# Swapping residues in a minibinder against an archaeal peptidase A2 domain protein

The target is a peptidase A2 domain-containing protein from unclassified Candidatus Bathyarchaeota.

Target sequence: MIVKAEVTLKGLRGSEKCRALVDTGAIMTVVDRSLAEAIGVTYTSRKRSLTSATGHKLVGEIAIVRELTVEDEVLDYEKVLVVEFDGEVKKALRKLDVNDSIILGVTSVELASFLPDTTTGKLRKIEAFLF

Starting minibinder: GESILSLSAREAFKKKRREVALTEADVERIQKANEDNDDEFWKEIEKLLDKQDQMYEKFIEEMFEAIRRAEERARA

Folding the sequences together gives this model.
Amino acid sequence: MIVKAEVTLKGLRGSEKCRALVDTGAIMTVVDRSLAEAIGVTYTSRKRSLTSATGHKLVGEIAIVRELTVEDEVLDYEKVLVVEFDGEVKKALRKLDVNDSIILGVTSVELASFLPDTTTGKLRKIEAFLF
Amino acid sequence: GESILSLSAREAFKKKRREVALTEADVERIQKANEDNDDEFWKEIEKLLDKQDQMYEKFIEEMFEAIRRAEERARA
Repeated sequence: MIVKAEVTLKGLRGSEKCRALVDTGAIMTVVDRSLAEAIGVTYTSRKRSLTSATGHKLVGEIAIVRELTVEDEVLDYEKVLVVEFDGEVKKALRKLDVNDSIILGVTSVELASFLPDTTTGKLRKIEAFLF
Repeated sequence: GESILSLSAREAFKKKRREVALTEADVERIQKANEDNDDEFWKEIEKLLDKQDQMYEKFIEEMFEAIRRAEERARA
């Protein structure tokens, strides 16, 4: 099953709460430039490219969001890749019944203490904390 | 229901996660680099981001090692 999660992005000037695709092929969380501008992010001038699980090559700039909430777990000052999503990417996301401006990456999921569960289509919280 | 020991371990995990995250001070330094556009300052910011990436990678590796140990204990 496709894995989806509830997320909240909070920036300097606004926030967005939505359902996001979880893409285990994406190391970083990816945010559309229009959404990043709307919430207010801190750009780092560091460029990166990655290829999503859908095969799309994404080139963008690393930025910092004030807060990324994954389900019930809060990540402060999380790094994301800001990309101009084209219409094909947005259309594909809409067909999956998820937000068309964010793709939740595996590093964010793991930092939030979750693993994707393709059997249920949801995130599963990790309970074994032995530090 | 979650045990008291399980809650304490989760709090310890969250504390360690905060220790490897970027801070407000880090972000303020990046914002100032954007304003000043100083190449030497940007080199310092790049090192900060690289170090933070390494700390994240180590933190996640330690988490999965703890999971592996817990699974082995459950089978024994």

Every structure and binding outcome here was predicted by computation, not measured.

## Trial 1: S6N/T23L

The binder's S6, in helix 1, had no steady target contact, and its loop residue T23 only grazed the target's Y77. When it came to S6N/T23L, predicted binding got far worse. The variant had no reliable placement on the target, a failure those sparse contacts don't explain.

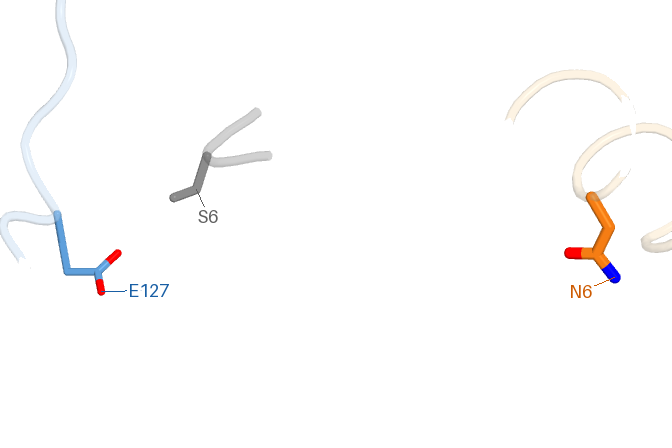
S6N laid onto the earlier pose beside target E127, with the old side chain gray, the new one orange and target residues blue. These views use one predicted model apiece and draw its polar contacts as dashes; the text counts only contacts that most of the models share.

## Trial 2: L22S/E24K

The binder's loop residue L22 nestled against target I64 and K79, while E24, in helix 2, leaned on target Y77. For this variant, predicted affinity fell sharply, and no convincing complex emerged. Losing leucine's greasy surface or reversing the charge at 24 could each have been responsible.

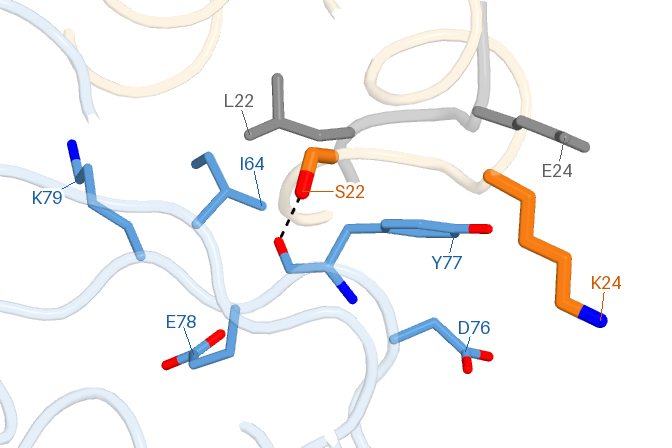
L22S/E24K with target I64, D76, Y77, E78 and K79.

## Trial 3: L22A/Y56F

Alongside L22's contacts with target I64 and K79, the binder's Y56, in helix 3, hydrogen-bonded to target E78 and touched L111. Introducing L22A/Y56F lowered predicted binding drastically, leaving the pose uncertain. Alanine has little reach and phenylalanine lacks the hydroxyl, so either might have mattered.

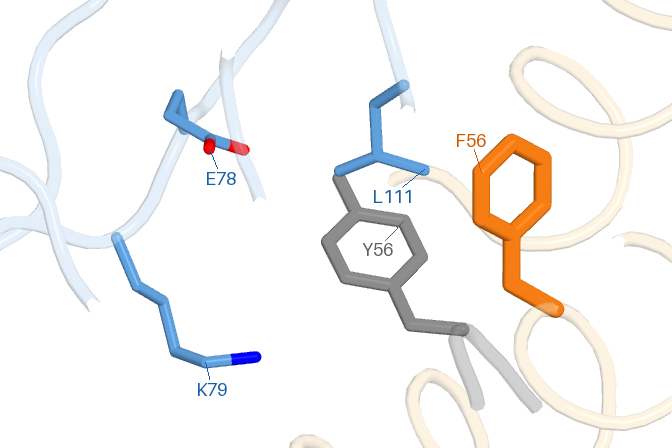
Y56F laid onto the earlier pose, with target E78, K79 and L111.

## Trial 4: R17E/L22M

From helix 1, the binder's R17 formed a salt bridge with target E73, touched L75 and hydrogen-bonded to L111's backbone. L22 lay against target I64 and K79. With R17E/L22M, modelled binding got much worse, with no dependable pose. Glutamate would plausibly repel E73, though the methionine may have contributed.

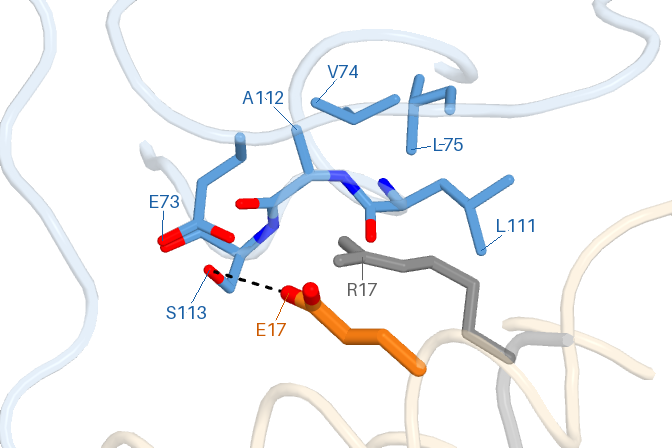
R17E with target E73, V74, L75 and L111 through S113.

## Trial 5: E24D/L49A/F59I

The binder's E24 touched target Y77. In helix 3, L49 rested against target T44 and R46, and F59 against L111. This variant's predicted affinity fell steeply, and its position on the target was unresolved. Shrinking two hydrophobic side chains may have removed too much contact surface.

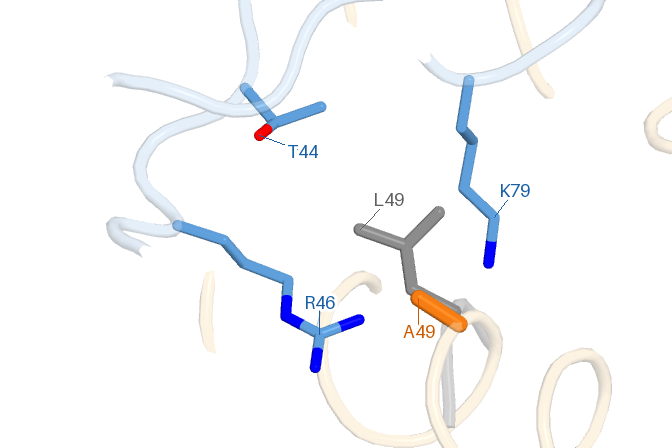
L49A with target T44, R46 and K79.

## Trial 6: E46D/Y56Q

The binder's E46, in helix 3, had no lasting target contact, while Y56 met target E78 and L111. Introducing E46D/Y56Q raised predicted binding, and this design became the current lead.

D46 just reached the target's R46, and Q56 kept the L111 contact without the E78 hydrogen bond. Elsewhere, binder R10 let go of target F129. An acid near arginine or a slimmer residue at 56 may have helped, but neither was tested alone.

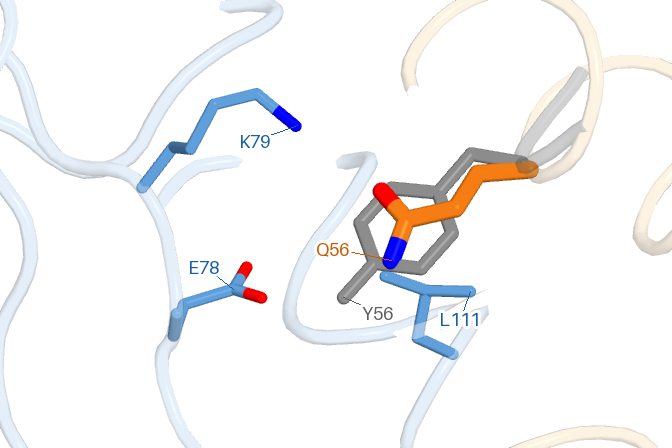
Y56Q with target E78, K79 and L111.

## Trial 7: R10S/E24D/Q52N

In the current lead, helix 1's R10 sat near the target's like-charged K125, E24 touched target Y77, and helix 3's Q52 hydrogen-bonded to target K79. With these swaps, predicted binding stayed about where it was, so the lead stood.

S10 made no steady contact, D24 added a hydrogen bond to Y77, and N52 kept the bond to K79. Shorter polar side chains seemed sufficient here.

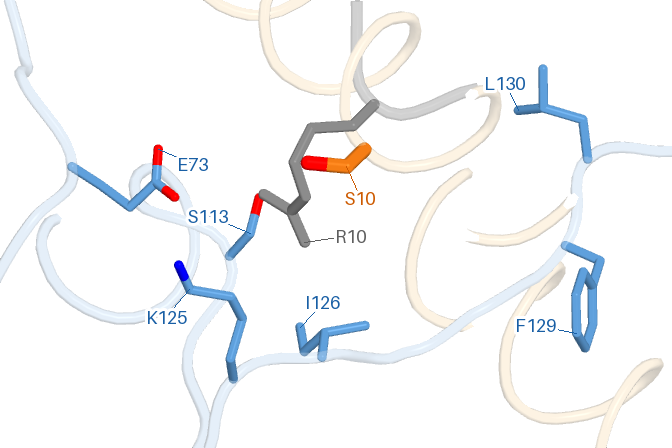
R10S with target E73, S113, K125, I126, F129 and L130.

## Trial 8: E24N/I67M

The binder's E24 leaned on target Y77, and I67, late in helix 3, on target I126 and F129. Predicted affinity stayed level with the current lead, and neither swap was kept. N24 touched and hydrogen-bonded to Y77, suggesting that position needed no charge. M67 retained only I126.

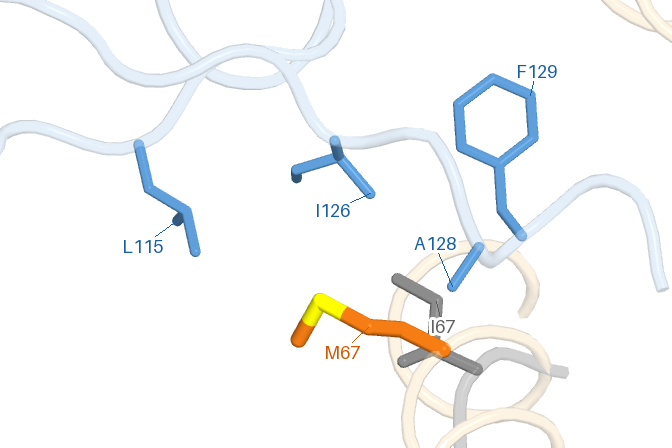
I67M with target L115, I126, A128 and F129.

## Trial 9: S6V/Q31E

The binder's S6 now brushed target L130, while Q31, in helix 2, touched and hydrogen-bonded to target T42. Introducing S6V/Q31E left predicted binding essentially intact and the lead unchanged. V6 skimmed target F131, and E31 preserved both T42 interactions, probably because glutamate also accepts hydrogen bonds.

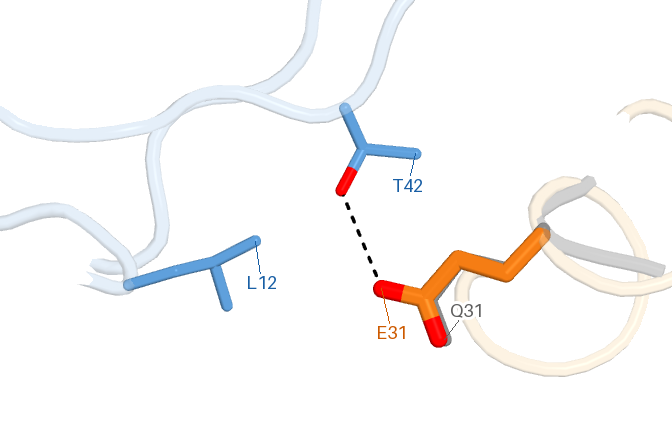
Q31E with target L12 and T42.

## Trial 10: Q56I/I67F

The binder's Q56 touched target L111, and I67 touched target I126 and F129. When it came to Q56I/I67F, modelled binding hardly moved, so the lead remained.

I56 still met L111, while F67 lay against target L115 and I126. Binder E71 gained a salt bridge to target R124, but M63 lost target I126. Contacts seemed traded with little net gain.

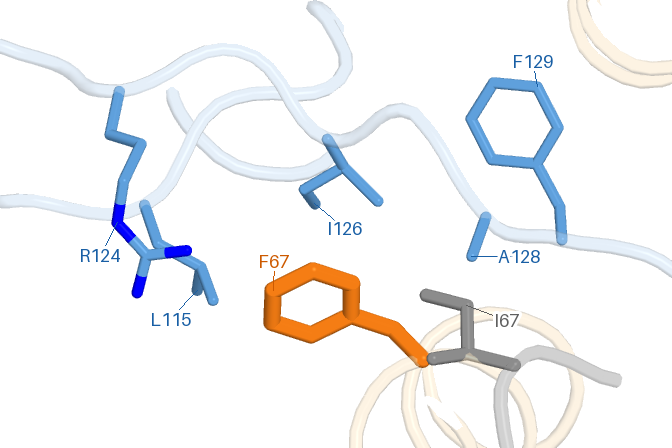
I67F with target L115, R124, I126, A128 and F129.

## Trial 11: E24D/R68A

The binder's E24 rested on target Y77, while R68, in helix 3, had no steady partner on the target. Predicted affinity stayed level, and the pair was not adopted. D24 again hydrogen-bonded to Y77, and A68 stayed clear of the target. Tolerance of E24D here points toward L49A or F59I in trial 5, though the starting point differed.

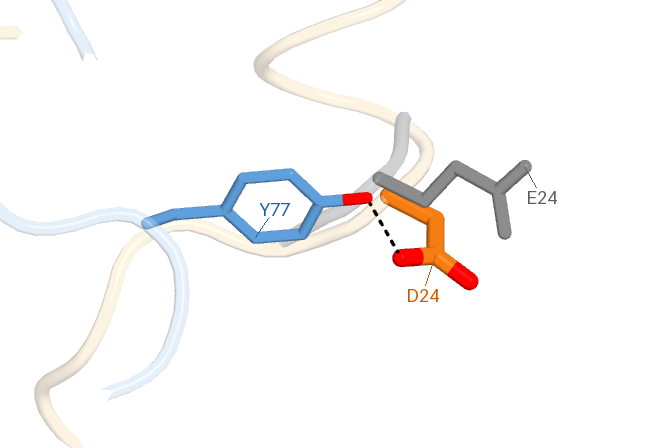
E24D beside target Y77.

## Trial 12: R17I/L49M

The binder's R17 engaged target E73, L75 and L111's backbone, while L49 touched target T44 and R46. Introducing R17I/L49M lowered predicted binding relative to the current lead.

I17 touched only L111, and M49 exchanged T44 for target K79. Binder K14 picked up a salt bridge to E73, which apparently did not make up for the lost contacts.

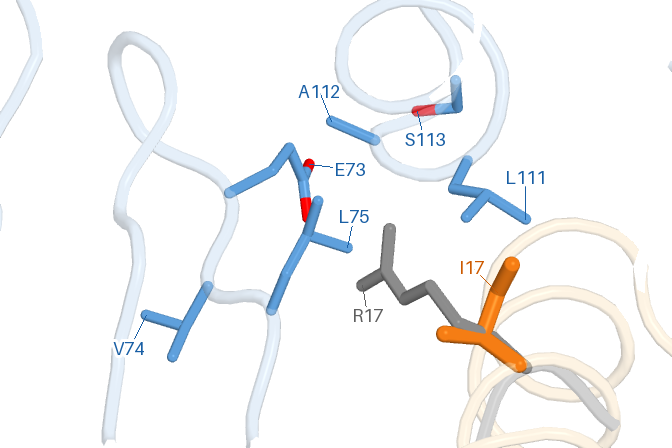
R17I with target E73, V74, L75 and L111 through S113.

## Trial 13: A9T/R17Y

The binder's A9, in helix 1, sat against target L130, and R17 paired with target E73 while reaching L75 and L111. With A9T/R17Y, predicted binding got worse.

T9 only grazed target F129. Y17 touched L75 and L111 and hydrogen-bonded to target D76's backbone, but lacked the salt bridge. That missing charge is a likely cause, though A9T cannot be excluded.

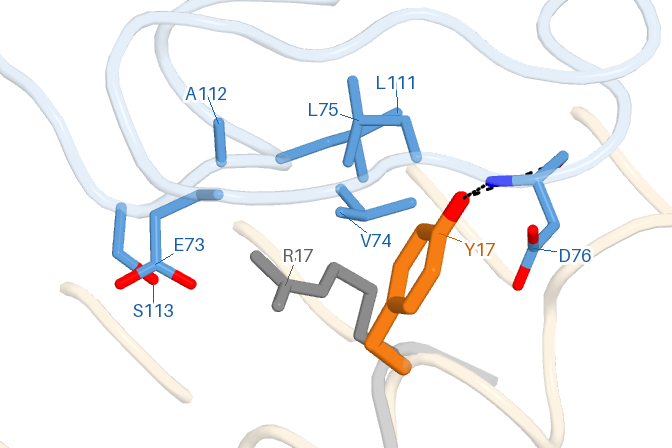
R17Y with target E73 through D76 and L111 through S113.

## Trial 14: R17M/L22K/N34Q

The binder's R17 bridged to target E73, L22 lay against target I64 and K79, and helix 2's N34 hydrogen-bonded to target Y43's backbone. Predicted affinity fell far below the current lead's, with no trustworthy pose. Methionine cannot form the salt bridge, lysine might repel K79, and glutamine might overshoot Y43.

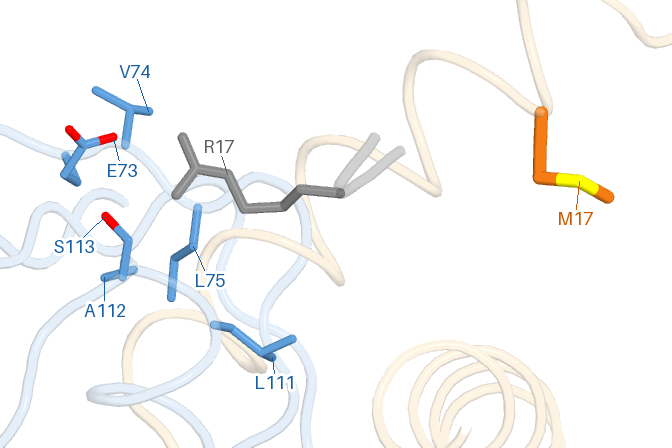
R17M laid onto the earlier pose, with target E73, V74, L75 and L111 through S113.

## Trial 15: L49P/F64K

In the binder's helix 3, L49 touched target T44 and R46, and F64 touched target E110 and L115. Introducing L49P/F64K lowered predicted binding severely, and the pose shifted.

P49 made only glancing contact with target R46 and K79. K64 gained a salt bridge to E110 but lost L115. Proline probably disturbed the helix, and losing the aromatic ring may have added to the cost.

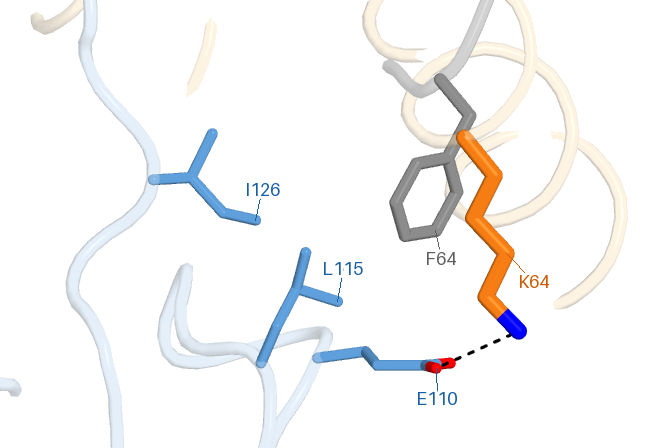
F64K with target E110, L115 and I126.

## Trial 16: R17Y/D53Y/R73W

The binder's R17 and helix 3 residue D53 formed salt bridges with target E73 and K79, respectively. Its R73, near that helix's end, had no steady target contact. With these swaps, modelled binding got far worse, and the binder moved.

Y17 hydrogen-bonded to K79 and touched target L111, Y53 met target I27, and W73 remained unengaged. Both salt bridges vanished, as did binder D50's bridge to target R46, suggesting these charge pairs helped position the binder.

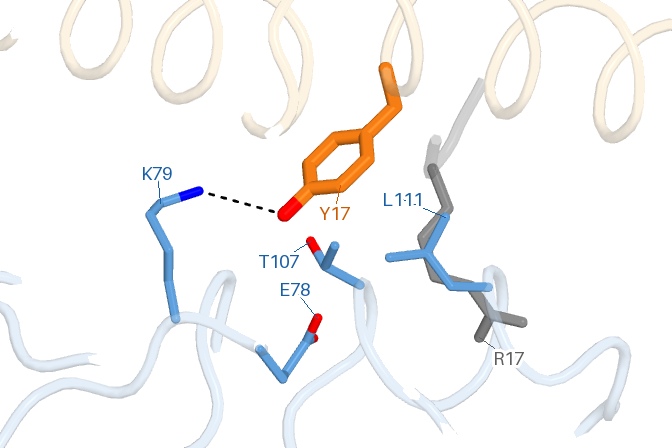
R17Y with the old binder laid onto the new pose, beside target E78, K79, T107 and L111.

## Trial 17: S6A/K14R/Q52N

In helix 1, the binder's S6 brushed target L130 and K14 skimmed target E73. Q52 hydrogen-bonded to target K79. This variant's predicted affinity rose, making it the current lead.

A6 had no steady contact, N52 kept the K79 bond, and R14 formed a salt bridge with E73 despite the target's nearby K125. Arginine's reach and broad charged tip offer a likely explanation, although K14R was not isolated.

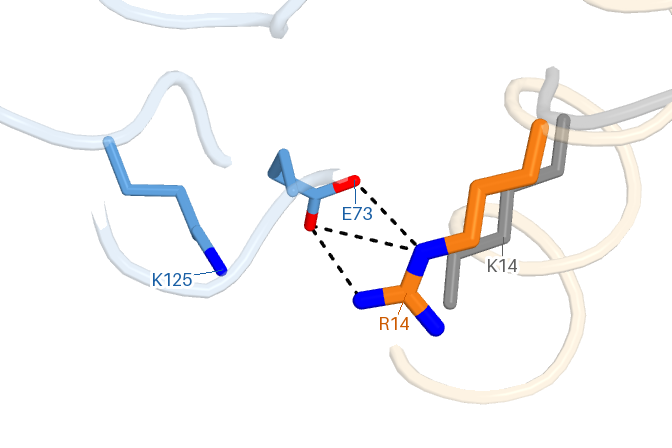
K14R with target E73 and K125.

## Trial 18: F13N/A21H/E62Y

The binder's F13, in helix 1, nestled among target S113, F129 and F131. Its loop residue A21 grazed target D76, and helix 3's E62 grazed F131. Introducing these swaps lowered predicted binding dramatically, leaving no credible pose. F13N is the likeliest cause, since a small amide poorly replaces a ring among aromatic neighbors.

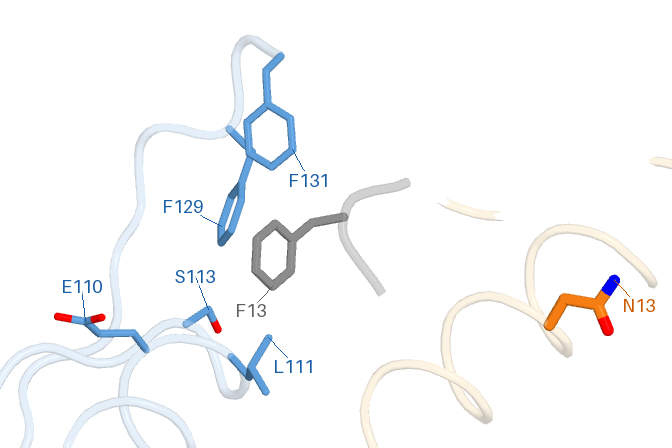
F13N laid onto the earlier pose, with target E110, L111, S113, F129 and F131.

## The final design and what this target favors

The best design came from trial 17 and carried S6A/K14R/E46D/Q52N/Y56Q. It had a confidently modelled interface and better predicted binding than the start.

Final sequence: GESILALSAREAFRKKRREVALTEADVERIQKANEDNDDEFWKEIDKLLDKNDQMQEKFIEEMFEAIRRAEERARA

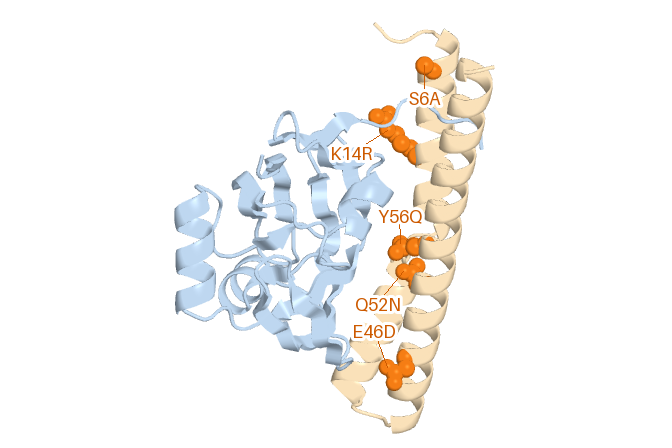
The final complex, with the target pale blue, the binder pale orange and side chains that differ from the start as orange spheres.

The predictions favor complementary charges: binder arginines at 14 and 17 facing target E73, aspartates at 46 and 50 facing target R46, and D53 facing target K79. Short polar residues suit the target's K79 too, with binder N52 and Q56 both hydrogen-bonding to it in the final model.

They also favor hydrophobic side chains at binder F13 against target F129 and F131, L22 against I64, and L49 against T44 and R46. Binder F59, I60, M63, F64 and I67 cover the target surface spanning E110, L111, L115 and I126. Binder V27, I30 and W42 contact the target's T42 to S45 loop but were never varied.

Binder positions 10, 24, 31, 56 and 67 tolerated some swaps, with 24 accepting short polar residues and 67 other large hydrophobic ones. Every variant that replaced R17, L22 or L49 had worse predicted binding, though always alongside other swaps. The predictions argue against those changes, against proline within helix 3, and against giving up F13, F64 or D53.